Client: How can a nanobody grip a small nonpolar patch on helices lined with both positive and negative charges? My target is the type III secretion protein HrpB1 from Burkholderiales.

Target: MSLTKCSNRLVSALIEALMFGAKHGHIEQSERLLAALHVLRPDFVELHAYDAWLMIRRRDFAEAVRLLRPLEQRTLRGSFGPYVAALLAVSLCGLDDPAWRVYANEVATRNEDPDSVELVMTLMGKQGSAAKPAAEVQIDRGELQKLMQHRHLRA

Starting nanobody: EVQLVESGGGLVQAGGSLRLFCAASGFTVSSYTMSWLRQAPGKRREWVALISSSGFTVYADSVKDRFTISRDNAKNTVSLQMNSLKPEDTAIYFCARGRRNSYSVAEDAYDYWGQGTQVTVSS

Modelled complex:
Amino acid sequence: MSLTKCSNRLVSALIEALMFGAKHGHIEQSERLLAALHVLRPDFVELHAYDAWLMIRRRDFAEAVRLLRPLEQRTLRGSFGPYVAALLAVSLCGLDDPAWRVYANEVATRNEDPDSVELVMTLMGKQGSAAKPAAEVQIDRGELQKLMQHRHLRA
Amino acid sequence: EVQLVESGGGLVQAGGSLRLFCAASGFTVSSYTMSWLRQAPGKRREWVALISSSGFTVYADSVKDRFTISRDNAKNTVSLQMNSLKPEDTAIYFCARGRRNSYSVAEDAYDYWGQGTQVTVSS
Repeated sequence: MSLTKCSNRLVSALIEALMFGAKHGHIEQSERLLAALHVLRPDFVELHAYDAWLMIRRRDFAEAVRLLRPLEQRTLRGSFGPYVAALLAVSLCGLDDPAWRVYANEVATRNEDPDSVELVMTLMGKQGSAAKPAAEVQIDRGELQKLMQHRHLRA
Repeated sequence: EVQLVESGGGLVQAGGSLRLFCAASGFTVSSYTMSWLRQAPGKRREWVALISSSGFTVYADSVKDRFTISRDNAKNTVSLQMNSLKPEDTAIYFCARGRRNSYSVAEDAYDYWGQGTQVTVSS
């Protein structure tokens, strides 16, 4: 049996386990699960959003940006479009790159994915406002770990 | 054919003002993220200001509160009002169009560039 023929229910269950492990600080186990998911679904390019998420947890912001930027030009399934933009906002903010404010504003303004909107609103330090980037926002590095609790991926 | 043509550059004393213009043809400026970048002699090109398709503006810290990017949709132009100019602002200024769905300020985020217009600020 080819590994790529595993059922969608199994893949979905592995994604849930990935998100649970990452939420509870099991980063190495989450990386292993993600590597397995890439083997099981080599054409599931949206999985690279989770690679970038793990890079962000390790504060590898530049690497996360390099991985996420090619995804901008692709049509992505589900809520991955706004999620990629939100992760770019987080990564660029970590690099002190002001482009993060554009990504954050676009995610909040489009309001297409509640989890992505919540992520960028926390990044901007605001509640309920979509267009307030006038003040400088400092990322608390510990808060990055808390912000990365996202559960929108489905197989 | 997509073209971007900058104008309005020149020599100005420190503390003075200039307004740059970017005339676009072959596309509608309001459908894209548009940026100004600059390159000082011997330095890498750096991003200065951006206006998104939704009209949201962002500025580099070095020019914040002194420069204003704006867009005139009727004339299909983007402009950069530069006030309180400093010798450090001396550079060739470029207008650039962002790739669809990209808001990055990195050089590879832009698919079309103008030829540039020189701004020189004397001390």

Consultant: It has to cover the patch while accommodating the charges. Initially, binder W47, L50, F56 and V58 lie across target P98, R101, V102 and N105, while binder Y103 in CDR3 rests against target V102, Y103 and E106. Numbering is sequential along each chain, and residues are the binder's unless marked as the target's. All structures and outcomes here are computed predictions rather than measurements.

Client: Does S104G with A106T retain, exceed or fall short of the starting binding?

Consultant: It is predicted to exceed it, making this the current lead. Position 104 loses its backbone hydrogen bond to target Y103, and bonds to target E106 and R110 also go. In exchange, S102 and the Y103 backbone bond to target R69, and V105 meets target P98. Glycine may let the loop resettle, but neither edit is tested alone.

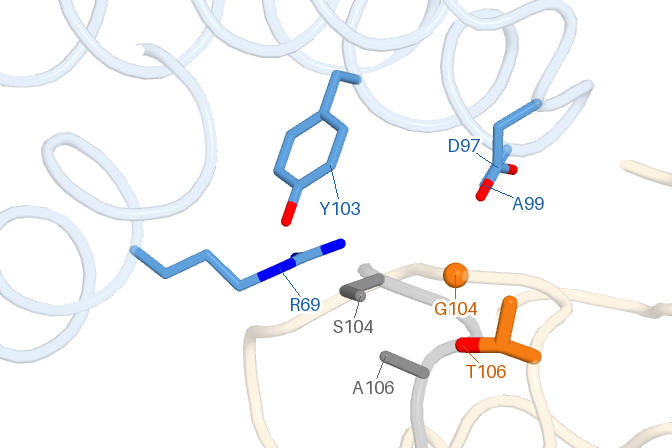
S104G and A106T near target R69, D97, A99 and Y103, with old side chains gray, new ones orange and target residues blue. Throughout, dashed lines are the polar contacts of just the one model drawn; the text follows the consensus of the predictions, so the two can differ.

Client: How does N101Q alter recognition of the target?

Consultant: Predicted recognition worsens. N101 only grazes target E72, Q73 and Y103. The longer glutamine brushes target R110 instead, and the pose shifts.

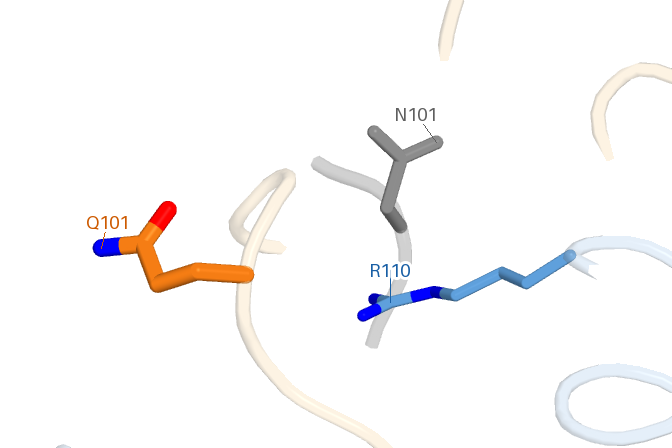
N101Q beside target R110, with the old binder overlaid on the new pose.

Client: Assume Y103W is introduced. Is binding predicted to drop?

Consultant: Yes, it is predicted to drop. The larger ring reaches toward target P82, A85 and V107, shifting the pose, and both S102 and position 103 lose their bonds to target R69. The wider contact apparently fails to compensate.

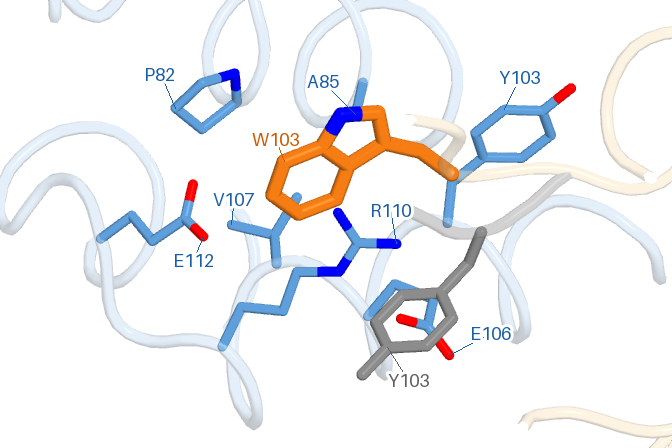
Y103W among target P82, A85, Y103 and V107, with the old binder overlaid on the new pose.

Client: Would V58F, S102E and Y103R hurt how the binder sticks?

Consultant: No, likely no real effect in the model, so they are not kept. E102 forms a salt bridge with target R69. R103 pairs with target E72 and E106 while still lying against target V102 and Y103, suggesting that a long chain with a polar tip can stand in for tyrosine here. F58 covers target R101, V102 and N105, but W47 leaves target P98.

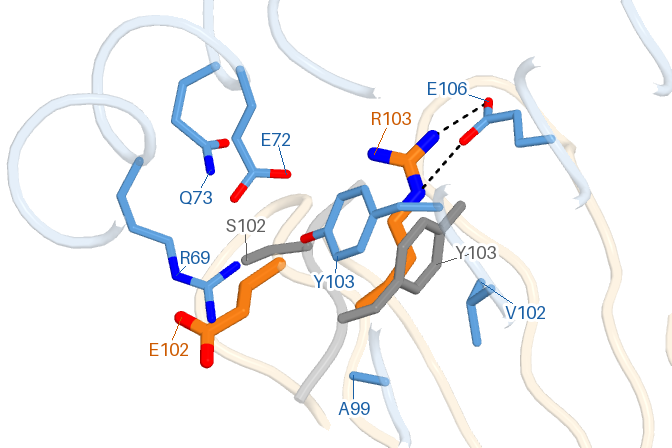
Y103R and S102E near target R69, E72, V102 and E106.

Client: Does V58D make it stick better?

Consultant: No, predicted binding is far worse. Aspartate gains a salt bridge with target R101 but gives up valine's contact with target P98, and the pose changes. Burying a charge beside that nonpolar ring is probably costly.

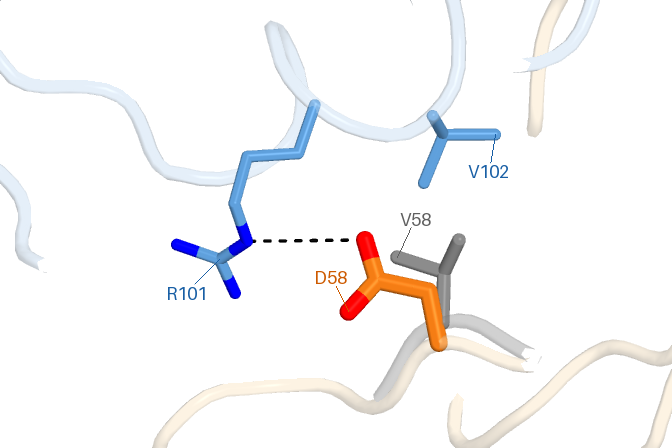
V58D near target R101 and V102, with the old binder overlaid on the new pose.

Client: In which direction does N101L push binding?

Consultant: Nowhere much, by prediction, so the current lead stands. Like asparagine, leucine just skims target E72, Q73 and Y103. A new bond from the V105 backbone to target D97 brings no clear benefit.

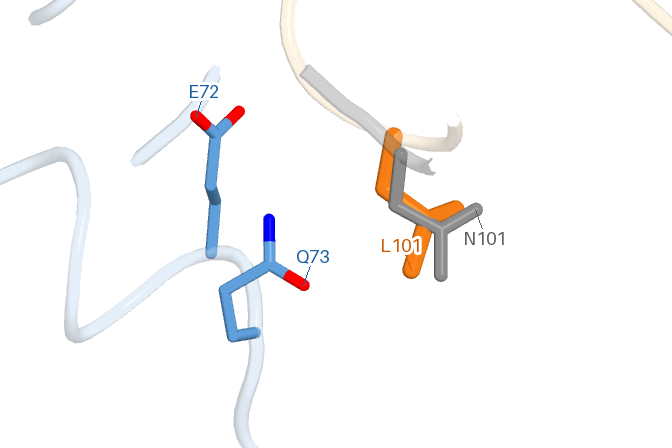
N101L beside target E72 and Q73.

Client: Do L50R, F56S and V58L together match, exceed or fall short of the current lead?

Consultant: They fall far short in the prediction, with no reliable pose. The original three cover target P98, R101, V102 and N105. Adding charge and removing a ring plausibly spoils that cover, though the edits cannot be separated.

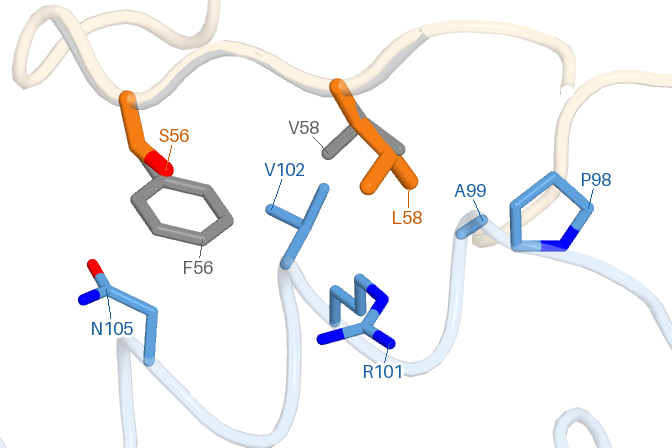
F56S and V58L overlaid on the earlier pose, near target P98, R101, V102 and N105.

Client: How does F56P change recognition?

Consultant: Modelled recognition worsens. Phenylalanine spans target R101, V102 and N105, whereas proline reaches only the last, and L50 also loses target V102. A broad ring seems to suit this helix face.

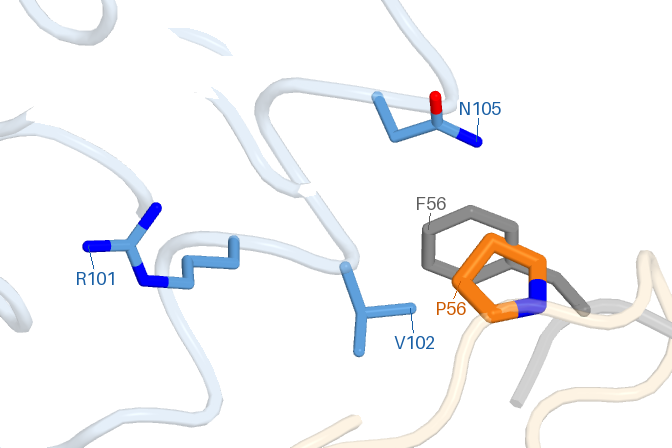
F56P beside target R101, V102 and N105.

Client: Suppose S102K, Y103I and G104Y go in. Is binding expected to drop?

Consultant: Yes, it is expected to drop sharply. Serine's hydrogen bonds to target R69 and E72 vanish, and lysine brings a like charge near that arginine. I103 still contacts target V102 and Y103 but loses one backbone bond, while Y104 leans on target R69. Any of the three could contribute.

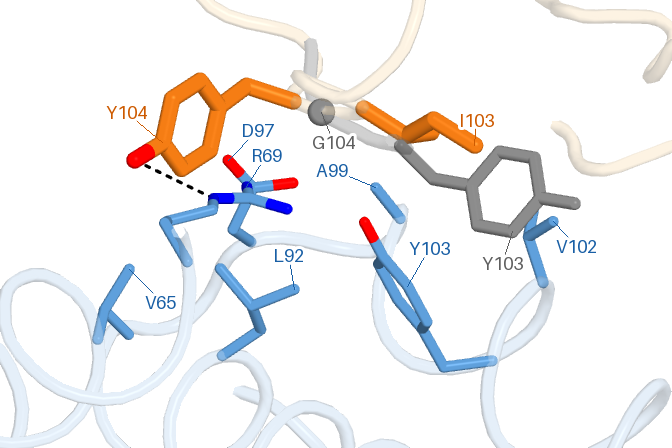
Y103I and G104Y near target R69, A99, V102 and Y103.

Client: Would Y103L alone hurt?

Consultant: Yes, it is predicted to hurt badly, leaving no dependable pose. Leucine presumably cannot reproduce tyrosine's fit against target V102 and Y103, so being nonpolar seems insufficient here.

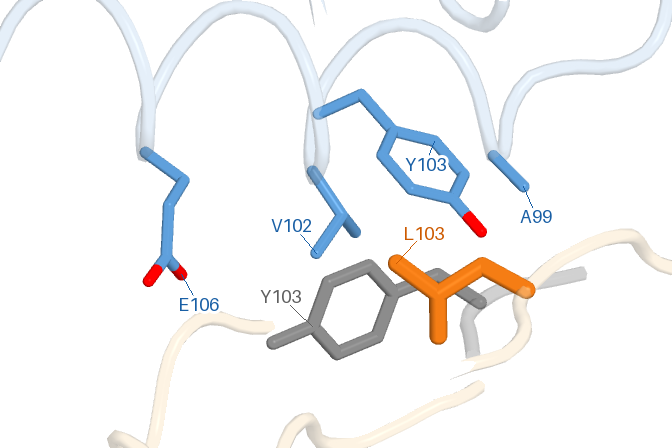
Y103L near target A99, V102, Y103 and E106.

Client: Does S54G with N101F improve binding?

Consultant: No, predicted binding is much worse, and the pose becomes uncertain. S54 only grazes target N105, and N101 is similarly peripheral, so the contacts do not explain the loss.

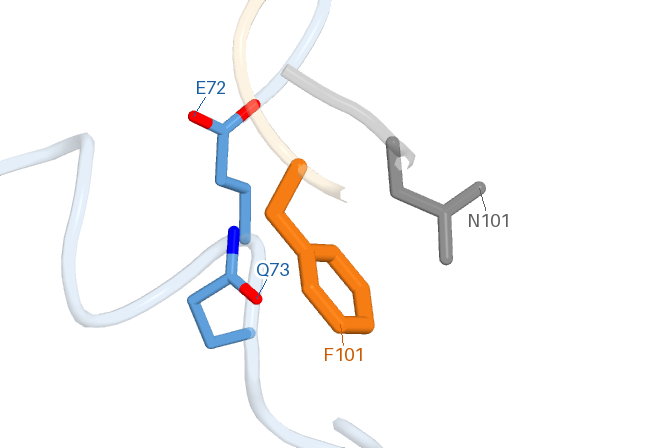
N101F overlaid on the earlier pose, beside target E72 and Q73.

Client: Which way do L50I, V58Y and Y103W push binding?

Consultant: Steeply downward in the prediction. I50 keeps target V102, but Y58 abandons target P98 and bonds to target E106. Tryptophan again reaches target P82 and A85, in a different pose. The larger rings may pull the binder out of register.

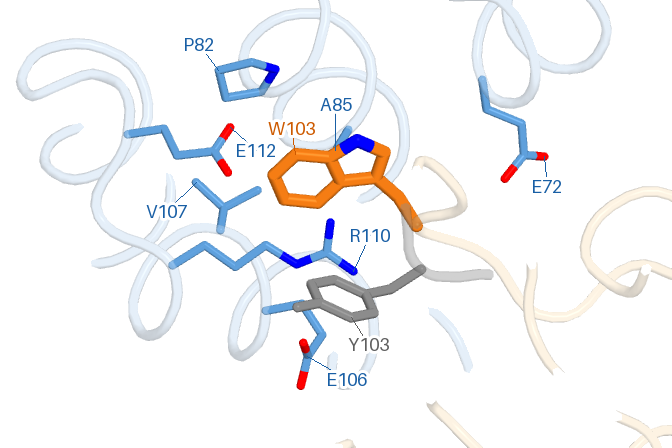
Y103W among target P82, A85, E106 and R110, with the old binder overlaid on the new pose.

Client: Does S54A retain, exceed or fall short of the current lead's binding?

Consultant: It is predicted to retain it, and is not carried forward. A faint contact with target N105 disappears and Y103 gains a hydrogen bond to target E106. The serine hydroxyl looks dispensable.

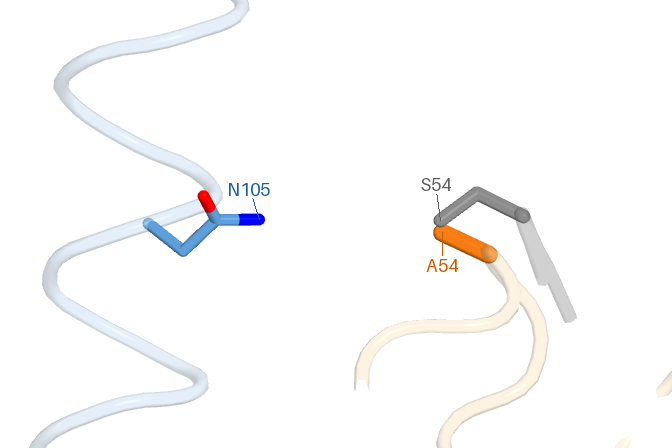
S54A near target N105.

Client: How does S52M with Y103F alter recognition?

Consultant: Predicted recognition becomes far worse. Serine scarcely reaches target V102, whereas methionine presses on target N105 and E106. In a changed pose, F103 moves toward target P82 and A85, losing the backbone bonds to target R69 and Y103. Either the added bulk or the missing tyrosine hydroxyl could be responsible.

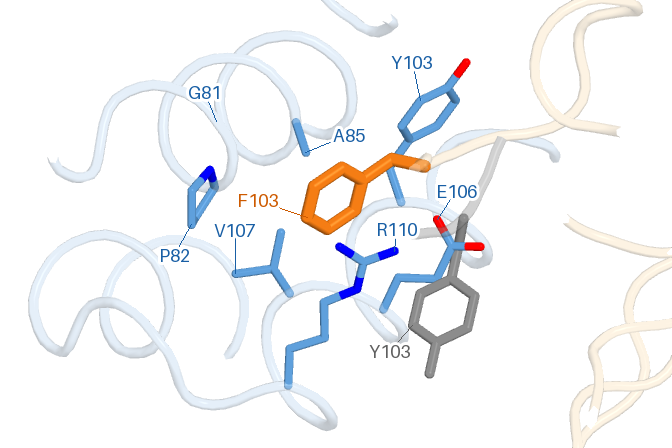
Y103F among target P82, A85, Y103 and E106, with the old binder overlaid on the new pose.

Client: Assume S52A is introduced. Is binding predicted to drop?

Consultant: No, it is predicted to rise, and this becomes the current lead. Either residue merely brushes target V102, but Y103 now bonds to target E106, and the V105 backbone to target D97. Each bond appears separately in an earlier design without benefit, so the cause is uncertain. Removing a hydroxyl with no target partner may help.

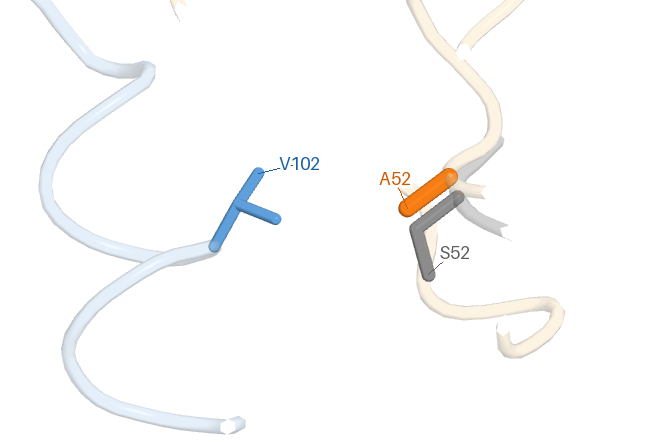
S52A beside target V102.

Client: Would R99G, V105T and E107D hurt how the binder sticks?

Consultant: No, they are predicted to help, and all three join the current lead. Threonine, similar in shape to valine, keeps the contact with target P98 and the backbone bond to target D97. It adds a side-chain hydrogen bond to that aspartate and nestles against target A99. Positions 99 and 107 have no lasting target contact before or after, so V105T is a plausible contributor, though this design does not isolate it.

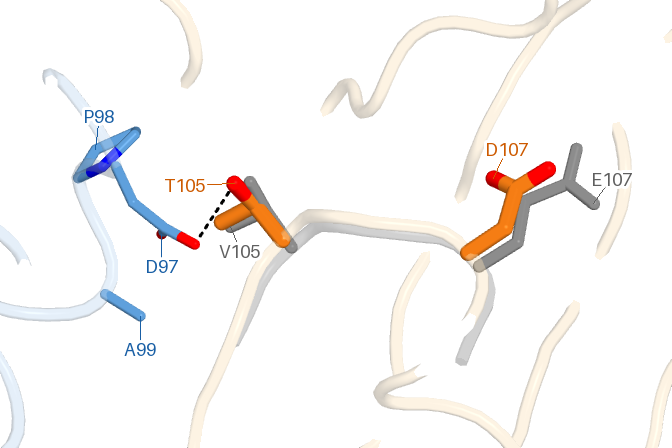
V105T and E107D, shown with target D97, P98 and A99.

Client: Does F56S with T105V make it stick better?

Consultant: No, modelled binding is much worse. Serine gives up the ring's cover of target R101 and V102, hardly reaching target N105, and L50 loses target V102. Valine still touches target D97 and P98 but makes neither hydrogen bond. Both parts of the interface lose contacts, so the blame cannot be divided.

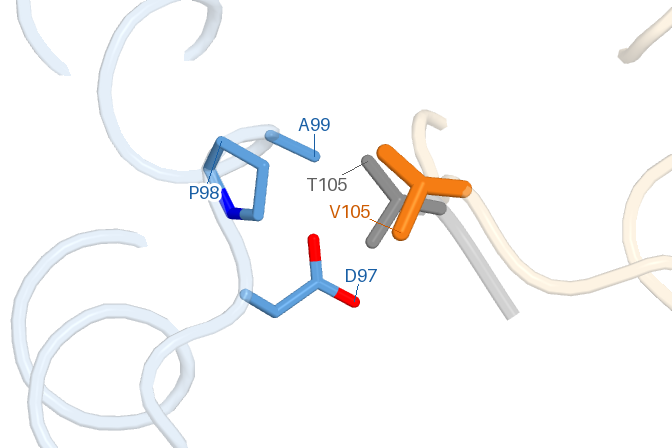
T105V beside target D97, P98 and A99.

Client: Which design is best overall?

Consultant: The one carrying S52A, R99G, S104G, V105T, A106T and E107D. It is predicted to bind far better than the start, with a confidently modelled interface.

Final nanobody: EVQLVESGGGLVQAGGSLRLFCAASGFTVSSYTMSWLRQAPGKRREWVALIASSGFTVYADSVKDRFTISRDNAKNTVSLQMNSLKPEDTAIYFCARGGRNSYGTTDDAYDYWGQGTQVTVSS

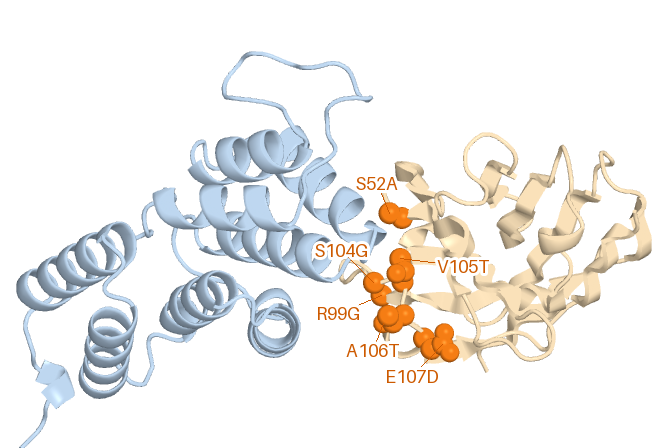
The final complex, with the target pale blue, the binder pale orange and side chains that differ from the start as orange spheres.

Client: What does this target want from a binder?

Consultant: The predictions favor nonpolar cover over target P98, R101, V102 and N105, supplied by W47, L50, V58 and an aromatic ring at 56, with a small alanine at 52. In CDR3, they favor S102 bonding to target R69 and E72, and tyrosine at 103 lying against target V102 and Y103 while bonding to target E106. Glutamate at 102 and arginine at 103 are tolerated together alongside V58F. Glycine at 104 and threonine at 105, which bonds to target D97, both belong to favored combinations.

The predictions argue against aspartate at 58, losing the ring at 56, glutamine at 101, and tryptophan or leucine at 103. Here a new salt bridge or a wider contact does not appear to pay when it displaces the pose.